Antibody Fv variants against NusB

The target is the transcription antitermination protein NusB from Campylobacteraceae.

Target sequence: MATRHQARQAVVSLLYAYEMGTDSKEFLEEFLEDKKIRNERKTQVVETFNKILEKKDDIDNVFKQHLKDEDISKVGLVERSIIRLGIFEIKFADTDKAVVINEAIELAKELASDTSPRFVNAILDKVSK

Starting Fv, numbered sequentially along its heavy (H:) and light (L:) chains: VH: QVELVQSGAEVKKPGESLKISCKGSGYTFTNYWIGWVRQAPGKGLEWMGEINPDDSETEYSPSFQGQVTISADKSISTAYLQWSSLKASDTAMYYCARGLNLFFFGAYWGQGTLVTVSS VL: DIALTQPASVSGSPGQSITISCTGTSSKSRGLNPLSWYQQHPGKAPKLMIYEINRRPSGVSNRFSGSKSGNTASLTISGLQAEDEADYYCSSYDFITNTFVFGGGTKLTVL

Co-folded model of the target and the binder:
């Protein structure tokens, strides 16, 4: 069974693909099967992904509040995806903020650039429950 | 300043082995995958595969799986492309490249290593 | 697997705009995602011109732009100049196989 961290990686990857214009049901199914994300973890990933998309405007309003120029388009797409998941977990899920930030830092180390962990931490640390 | 510096040109005969190198500097080497690209004379670019230098996880293009070995030595910030038995068809320019993130490999490129395999 | 098809060549006159296309395998599970464009002058390493479909790295002229519609990405070069004469490649990531692929390349001639 996929770990909670692997489930978060999958959500971030799906959000990134969505931003790039890949949002088909067939892609979602093939991606999760390839990553061996099944059963309860599959349900969690799909629900989280869909809820983030449903609440995207609310999430992005929170995101903008913590950007110097309120311009999300200047943030790299991988970082956006990590931060959107983090904001969702802090604001709209019953997830401890310290856990969310630690996981987001690890995702940034794995998926993004050298400066991304500090940036992600700086944004998410400012987000209120 | 991210820099990828490759080993020098090679002239080899069919059947010989070869290991060429790509040394990364100006960034944390283990944080980024390094990819390899082949370009045969007068032909297009072909992605061969890539490696995560932190744990040596590799991905290969189906066309190159089993044909080459990609490796890294993180202690000296160096990635390698290796043949056990060269063929004349391995004559090409070989580039290493690094991305900005996991989903994009080609933001920074080495200068290329020309490998010539002829009898 | 994703396959990327480009025209073999395109041409334009100085000052004109030209577009180079990159068409991927038509599949609901695999799009052009993310897609990059590279410029290569003879004897030189490729240079990144566009990444993530339409983003320009620092130092790339705003004459270069990228777009995508359906399963076709486009590189547009406005105000064509002699130095734009080069080979152009698209490249995409396959989320299913965790691999990259290049298009066959397009030779741009500036007449």
């Amino acid at each position: 069974m996929a770990t909670r961290h692997q489930a978060r990686q999958a959500v971030v990857s799906l959000l990134y693909a969505y931003e790039m214009g890949t949002d088909s049901k067939e892609f979602l199914e093939e991606f999760l099967e390839d990553k061996k994300i099944r059963n309860e973890r599959k349900t969690q990933v799909v629900e989280t992904f869909n809820k983030i998309l449903e609440k995207k405007d609310d999430i992005d309003n929170v995101f903008k509040q913590h950007l110097k120029d309120e311009d999300i388009s200047k943030v790299g797409l991988v970082e956006r995806s990590i931060i959107r998941l983090g904001i969702f977990e802090i604001k709209f899920a019953d997830t401890d903020k310290a856990v969310v930030i630690n996981e987001a830092i690890e995702l940034a180390k794995e998926l993004a650039s050298d400066t991304s962990p500090r940036f992600v931490n700086a944004i998410l640390d400012k987000v209120s429950k | 300043q991210v820099e990828l510096v490759q080993s020098g040109a090679e002239v080899k005969k069919p059947g010989e082995s070869l290991k060429i190198s790509c040394k990364g500097s100006g960034y944390t080497f283990t944080n980024y995958w390094i990819g390899w690209v082949r370009q045969a004379p007068g032909k297009g670019l072909e992605w061969m595969g890539e490696i995560n230098p932190d744990d040596s996880e590799t991905e290969y293009s189906p066309s190159f799986q089993g044909q080459v070995t990609i490796s890294a030595d993180k202690s000296i910030s160096t990635a390698y492309l290796q043949w056990s038995s060269l063929k004349a068809s391995d004559t090409a320019m070989y580039y290493c490249a690094r991305g900005l993130n996991l989903f994009f490999f080609g933001a920074y490129w080495g200068q290329g290593t020309l490998v010539t395999v002829s009898s | 697997d994703i396959a990327l098809t480009q025209p073999a060549s395109v041409s334009g006159s100085p000052g004109q705009s030209i577009t180079i296309s990159c068409t991927g395998t038509s599949s609901k599970s695999r799009g052009l995602n993310p897609l990059s464009w590279y410029q290569q002058h003879p004897g030189k390493a490729p240079k990144l011109m566009i990444y993530e479909i339409n983003r320009r790295p620092s130092g790339v002229s705003n004459r270069f732009s990228g777009s995508k519609s359906g399963n076709t990405a486009s590189l547009t070069i406005s105000g064509l100049q002699a130095e734009d004469e080069a080979d152009y490649y698209c490249s995409s990531y396959d989320f299913i196989t965790n691999t990259f692929v290049f298009g066959g390349g397009t030779k741009l001639t500036v007449l």

Every structure and change in binding described here is a computational prediction, not a measurement.

Changing H:phenylalanine 103 to leucine makes predicted binding weaker than in the starting design. H:Phe103, in CDR-H3, rests against Ser13, Tyr16 and Val78 on the target's helices, and the leucine variant has no reliable bound pose. Leucine is still hydrophobic, but it is smaller and lacks a flat ring, so this patch probably needs the broad face of an aromatic side chain. The starting design remains the current lead.

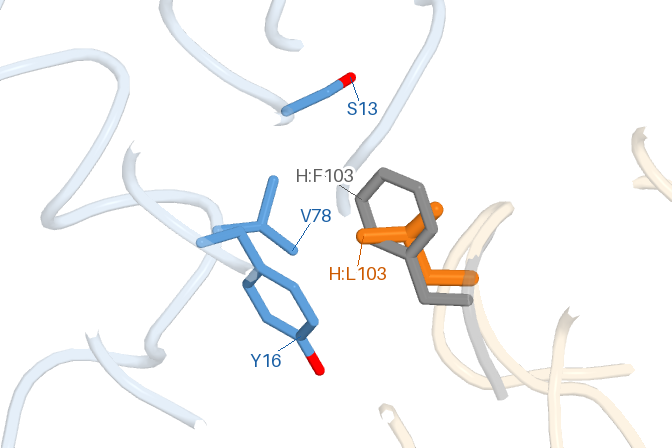
H:phenylalanine 103 to leucine, with the old side chain in gray, the new one in orange and the target's Ser13, Tyr16 and Val78 in blue. In every panel, a dashed line is a polar contact in that particular model; the discussion ignores those that don't recur across predictions.

Upon changing L:asparagine 33 to lysine, the complex is predicted to form less readily. L:Asn33, in CDR-L1, lies against the target's Met20 and hydrogen bonds to its Thr22. With lysine, the Fv cannot be placed with confidence. A short, neutral amide can donate or accept a hydrogen bond at close range, whereas a long, charged lysine likely overshoots that partner. The asparagine stays.

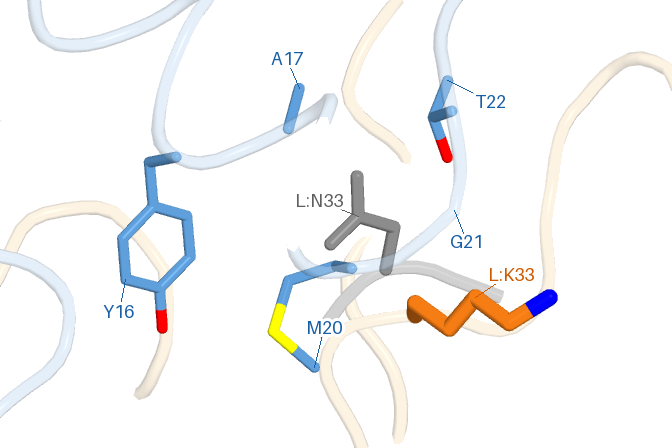
L:asparagine 33 to lysine, near the target's Tyr16, Met20 and Thr22.

Given L:glutamate 52 to tyrosine, the variant is expected to fall short of the current lead in binding. L:Glu52, in CDR-L2, hydrogen bonds to the target's Tyr16 and fits against that ring, Met20 and Leu77. No convincing complex emerges for the variant. Tyrosine can form hydrogen bonds too, but its bulky ring presumably cannot put an oxygen where the carboxylate does, and the substitution is dropped.

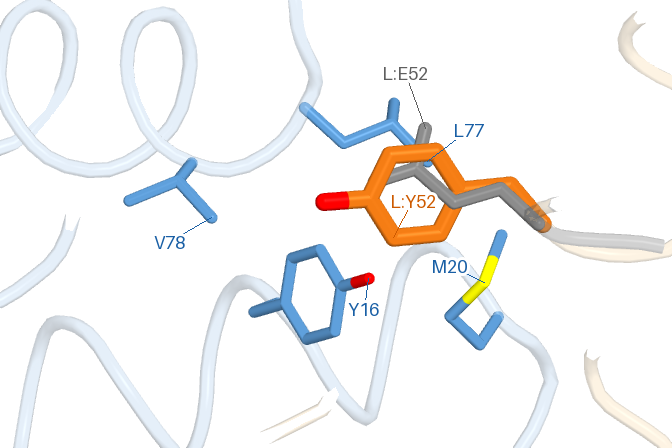
L:glutamate 52 to tyrosine, overlaid on the earlier design's pose among the target's Tyr16, Met20, Leu77 and Val78.

Now, when it comes to L:glutamate 52 to methionine, modelled binding gets worse. Methionine is flexible and much closer to glutamate in size, and it might seem to suit the target's Met20 and Leu77, yet the pose is again uncertain. This suggests that bulk is not the whole story and that the hydrogen bond to the target's Tyr16 matters, since sulfur is a poor acceptor. The current lead keeps its glutamate.

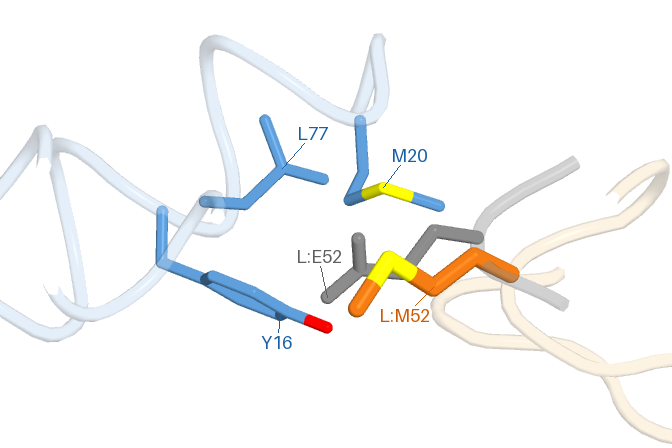
L:glutamate 52 to methionine, with the target's Tyr16, Met20 and Leu77.

Here H:asparagine 101 to methionine lowers predicted binding. H:Asn101, in CDR-H3, sits against the target's Val78, so a greasier side chain looks reasonable, but the variant finds no well-defined position on NusB. The old contact does not explain why. Methionine may be too long for the space, or asparagine may help shape the loop. Either way, the asparagine is retained.

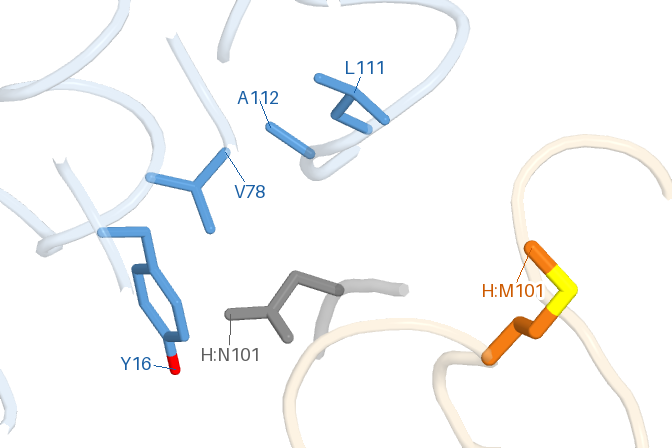
H:asparagine 101 to methionine, superimposed on the earlier pose beside the target's Val78, Leu111 and Ala112.

The L:phenylalanine 95 to tryptophan variant is predicted to lose affinity. L:Phe95, in CDR-L3, nestles among the target's Tyr16, Ala17 and Phe27, and with tryptophan the binding mode becomes unclear. Both side chains are aromatic, so shape is the likely problem: a site walled by helical residues may have little room for a second, fused ring. This variant is set aside.

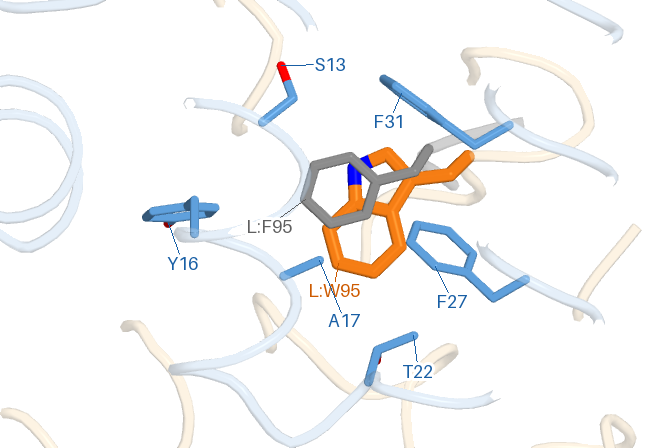
L:phenylalanine 95 to tryptophan, overlaid on the earlier pose with the target's Tyr16, Ala17, Phe27 and Phe31.

Changing L:isoleucine 96 to glycine makes computed binding weaker. L:Ile96, also in CDR-L3, covers the target's Phe27, Glu30 and Phe31 along one face of a helix. The glycine variant yields no trustworthy pose. Removing the side chain probably leaves those two rings uncovered, and it may also loosen the loop, so isoleucine stays in place.

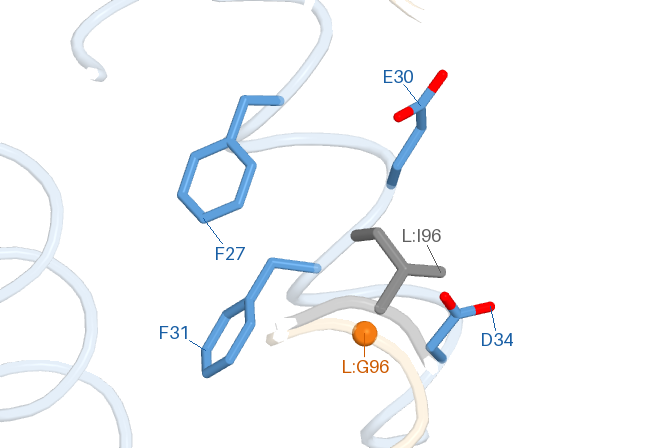
L:isoleucine 96 to glycine, facing the target's Phe27, Glu30, Phe31 and Asp34.

Upon changing L:lysine 28 to histidine, the complex is expected to form less readily. L:Lys28, in CDR-L1, lies alongside the target's Glu26, where its positive charge should be welcome. The variant's placement is too doubtful to read new contacts from. Histidine is shorter and mostly uncharged at neutral pH, so it plausibly gives up both reach and electrostatic attraction. The lysine is kept.

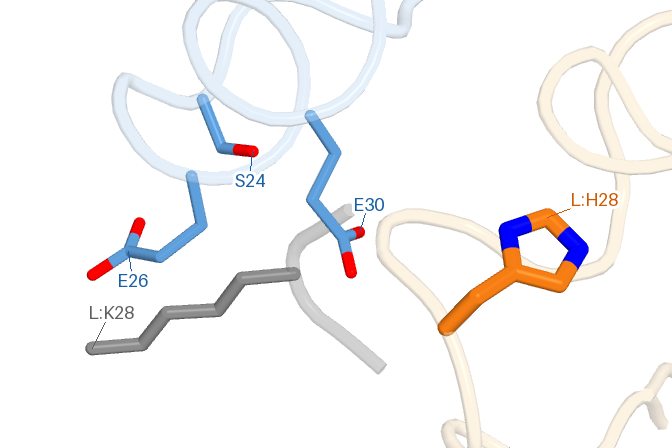
L:lysine 28 to histidine, laid over the earlier pose near the target's Ser24, Glu26 and Glu30.

Given L:serine 29 to methionine, the variant is expected to bind less well than the current lead. L:Ser29, next along CDR-L1, tucks against the target's Glu26 and Phe27 and hydrogen bonds to its Glu30. With methionine there is no dependable model of the complex. The longer side chain lacks the hydroxyl and may crowd a spot where the loop runs close to the helix. The current lead is still the starting design.

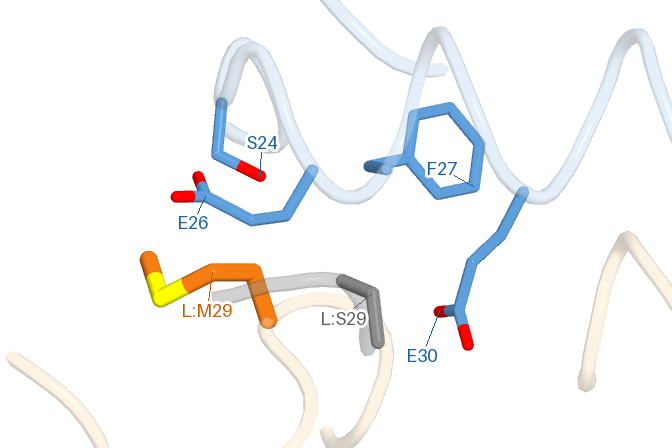
L:serine 29 to methionine, superimposed on the earlier pose with the target's Glu26, Phe27 and Glu30.

When it comes to H:leucine 102 to tyrosine, predicted binding gets much better. H:Leu102, in CDR-H3, leans on the target's Leu111 and shares a main-chain hydrogen bond with it, and H:Tyr102 preserves both interactions. Elsewhere, L:Ser29 slips off the target's Phe27. These contacts do not account for so large a gain. One possibility is that the ring covers Leu111 more fully or steadies the loop, while the backbone keeps its hold. This variant becomes the current lead.

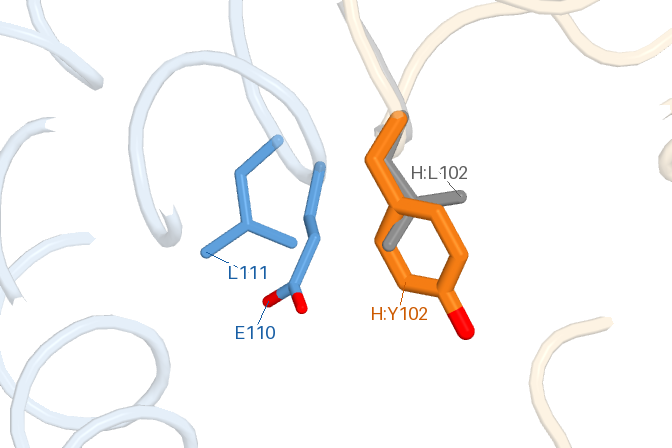
H:leucine 102 to tyrosine, beside the target's Glu110 and Leu111.

Here L:leucine 35 to glycine raises modelled binding. L:Leu35, in CDR-L1, has no lasting contact with the target, and the glycine only grazes NusB's Met20, so the effect is probably indirect. L:Arg30 now rests against the target's Glu26, while L:Glu52 and L:Arg55 gain hydrogen bonds to the target backbone at Leu77 and Ser73, respectively. In exchange, L:Lys28 loses a bond from its backbone to the target's Ser24, and L:Ser29 loses its contact with the target's Glu26 and its hydrogen bond to Glu30. Removing the leucine may let the light-chain loops settle differently on the surface. The glycine is carried forward along with H:Tyr102.

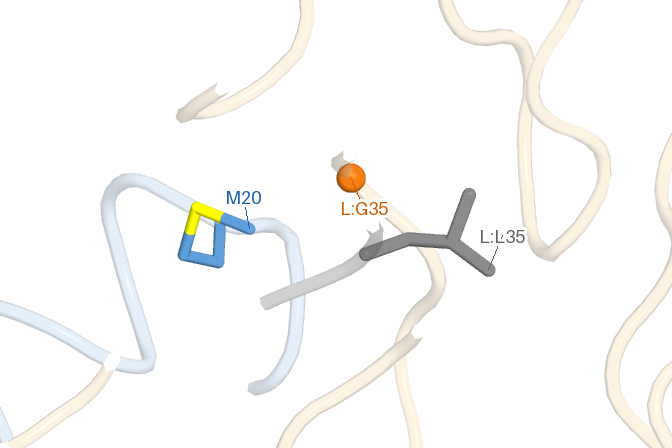
L:leucine 35 to glycine, with the target's Met20.

The L:leucine 32 to phenylalanine variant keeps about the same predicted affinity. L:Leu32, in CDR-L1, only brushes the target's Thr22, and phenylalanine makes no persistent contact. Meanwhile, L:Ser29 takes over from L:Arg30 against the target's Glu26. This looks like an even trade at the edge of the interface, and the current lead keeps its leucine.

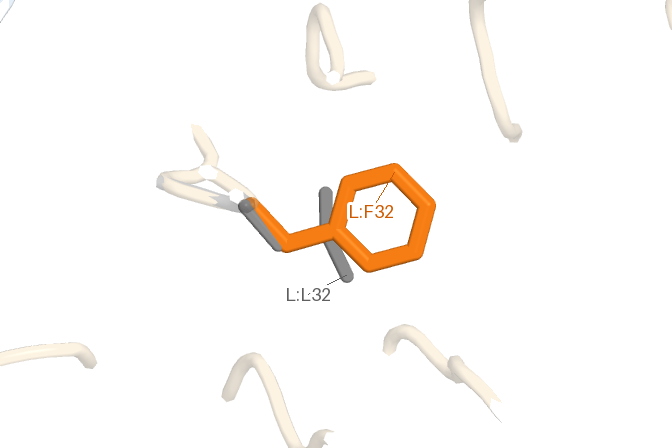
L:leucine 32 to phenylalanine, with no target residue near enough to be drawn.

Changing L:glutamate 52 to leucine makes predicted binding far weaker. In the current lead, L:Glu52 fits against the target's Tyr16 and Leu77, hydrogen bonding to the former and to the backbone of the latter. A leucine side chain can make neither bond, and the variant has no credible docked arrangement. Tyrosine, methionine and leucine differ in shape but all fare worse here, which points to the carboxylate as the feature that counts. Glutamate stays.

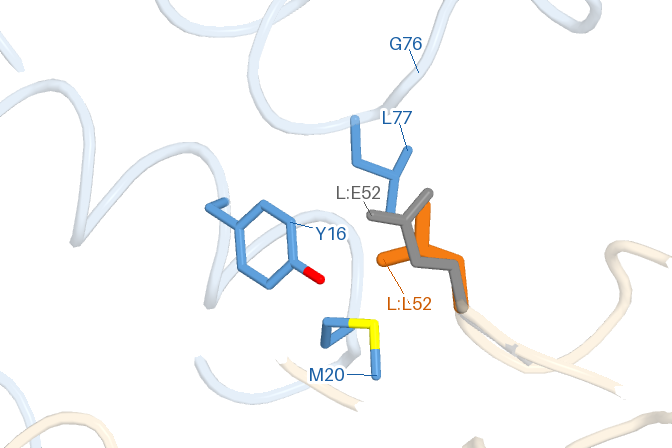
L:glutamate 52 to leucine, overlaid on the earlier pose among the target's Tyr16, Met20, Gly76 and Leu77.

Upon changing H:phenylalanine 104 to valine, the complex is predicted to form more readily. H:Phe104, in CDR-H3, makes no consistent contact with NusB, and valine just skims the target's Tyr16. So faint a touch hardly explains the gain. Perhaps the smaller side chain gives neighbours such as H:Phe103 more room to seat themselves. The valine joins the current lead.

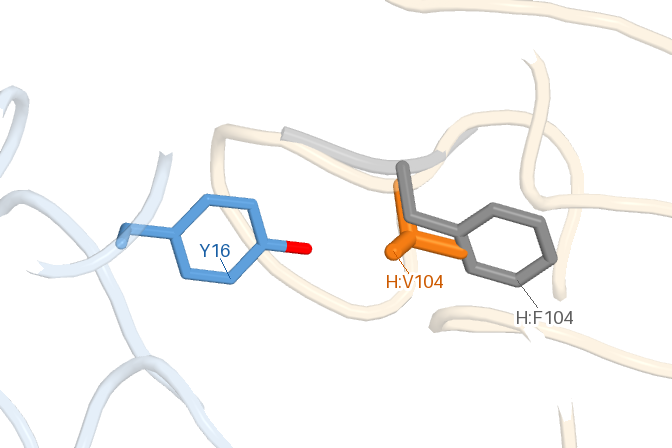
H:phenylalanine 104 to valine, near the target's Tyr16.

The best design overall combines H:leucine 102 to tyrosine, L:leucine 35 to glycine and H:phenylalanine 104 to valine. It is predicted to bind far better than the start, and its interface is modelled with confidence.

Final sequence: VH: QVELVQSGAEVKKPGESLKISCKGSGYTFTNYWIGWVRQAPGKGLEWMGEINPDDSETEYSPSFQGQVTISADKSISTAYLQWSSLKASDTAMYYCARGLNYFVFGAYWGQGTLVTVSS VL: DIALTQPASVSGSPGQSITISCTGTSSKSRGLNPGSWYQQHPGKAPKLMIYEINRRPSGVSNRFSGSKSGNTASLTISGLQAEDEADYYCSSYDFITNTFVFGGGTKLTVL

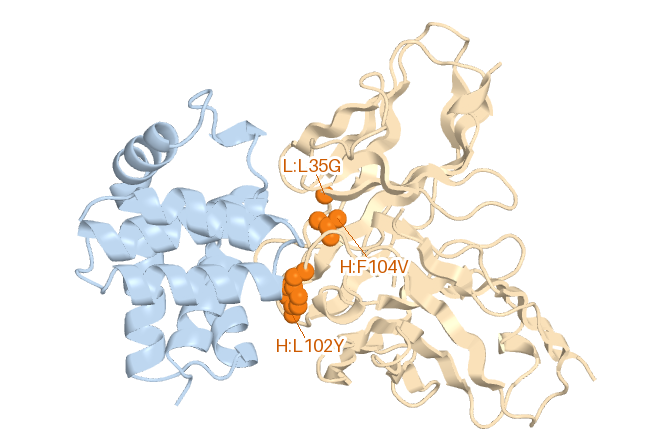
The whole final complex, with NusB in pale blue, the Fv in pale orange and the side chains that differ from the start as orange spheres.

Taken together, the predictions favor a binder that covers NusB's Tyr16, Phe27, Phe31, Val78 and Leu111 with well-fitted, largely hydrophobic side chains. That means phenylalanine at H:103 and L:95, a branched isoleucine at L:96, and tyrosine over leucine at H:102, where the backbone also bonds to the target's Leu111.

They also favor specific polar partners, most clearly L:Glu52 for the target's Tyr16 and the backbone of its Leu77. Short amides suit L:33 and H:101, and lysine at L:28 and serine at L:29 beat the alternatives tried. In the final model, H:Asn31 and H:Tyr32 also hydrogen bond to the target's Asp114, L:Asn98 to its Lys35, and L:Arg55 to its backbone from Ser73 to Val75, while L:Ile53 and L:Lys68 engage its Met20, though no variant tests these positions.

The models argue against trading the tested polar residues for greasy or bulky ones, shrinking H:Phe103 or L:Ile96, or enlarging L:Phe95. At L:35 and H:104, which scarcely reach the target, they prefer smaller residues, probably because these let the surrounding loops fit better.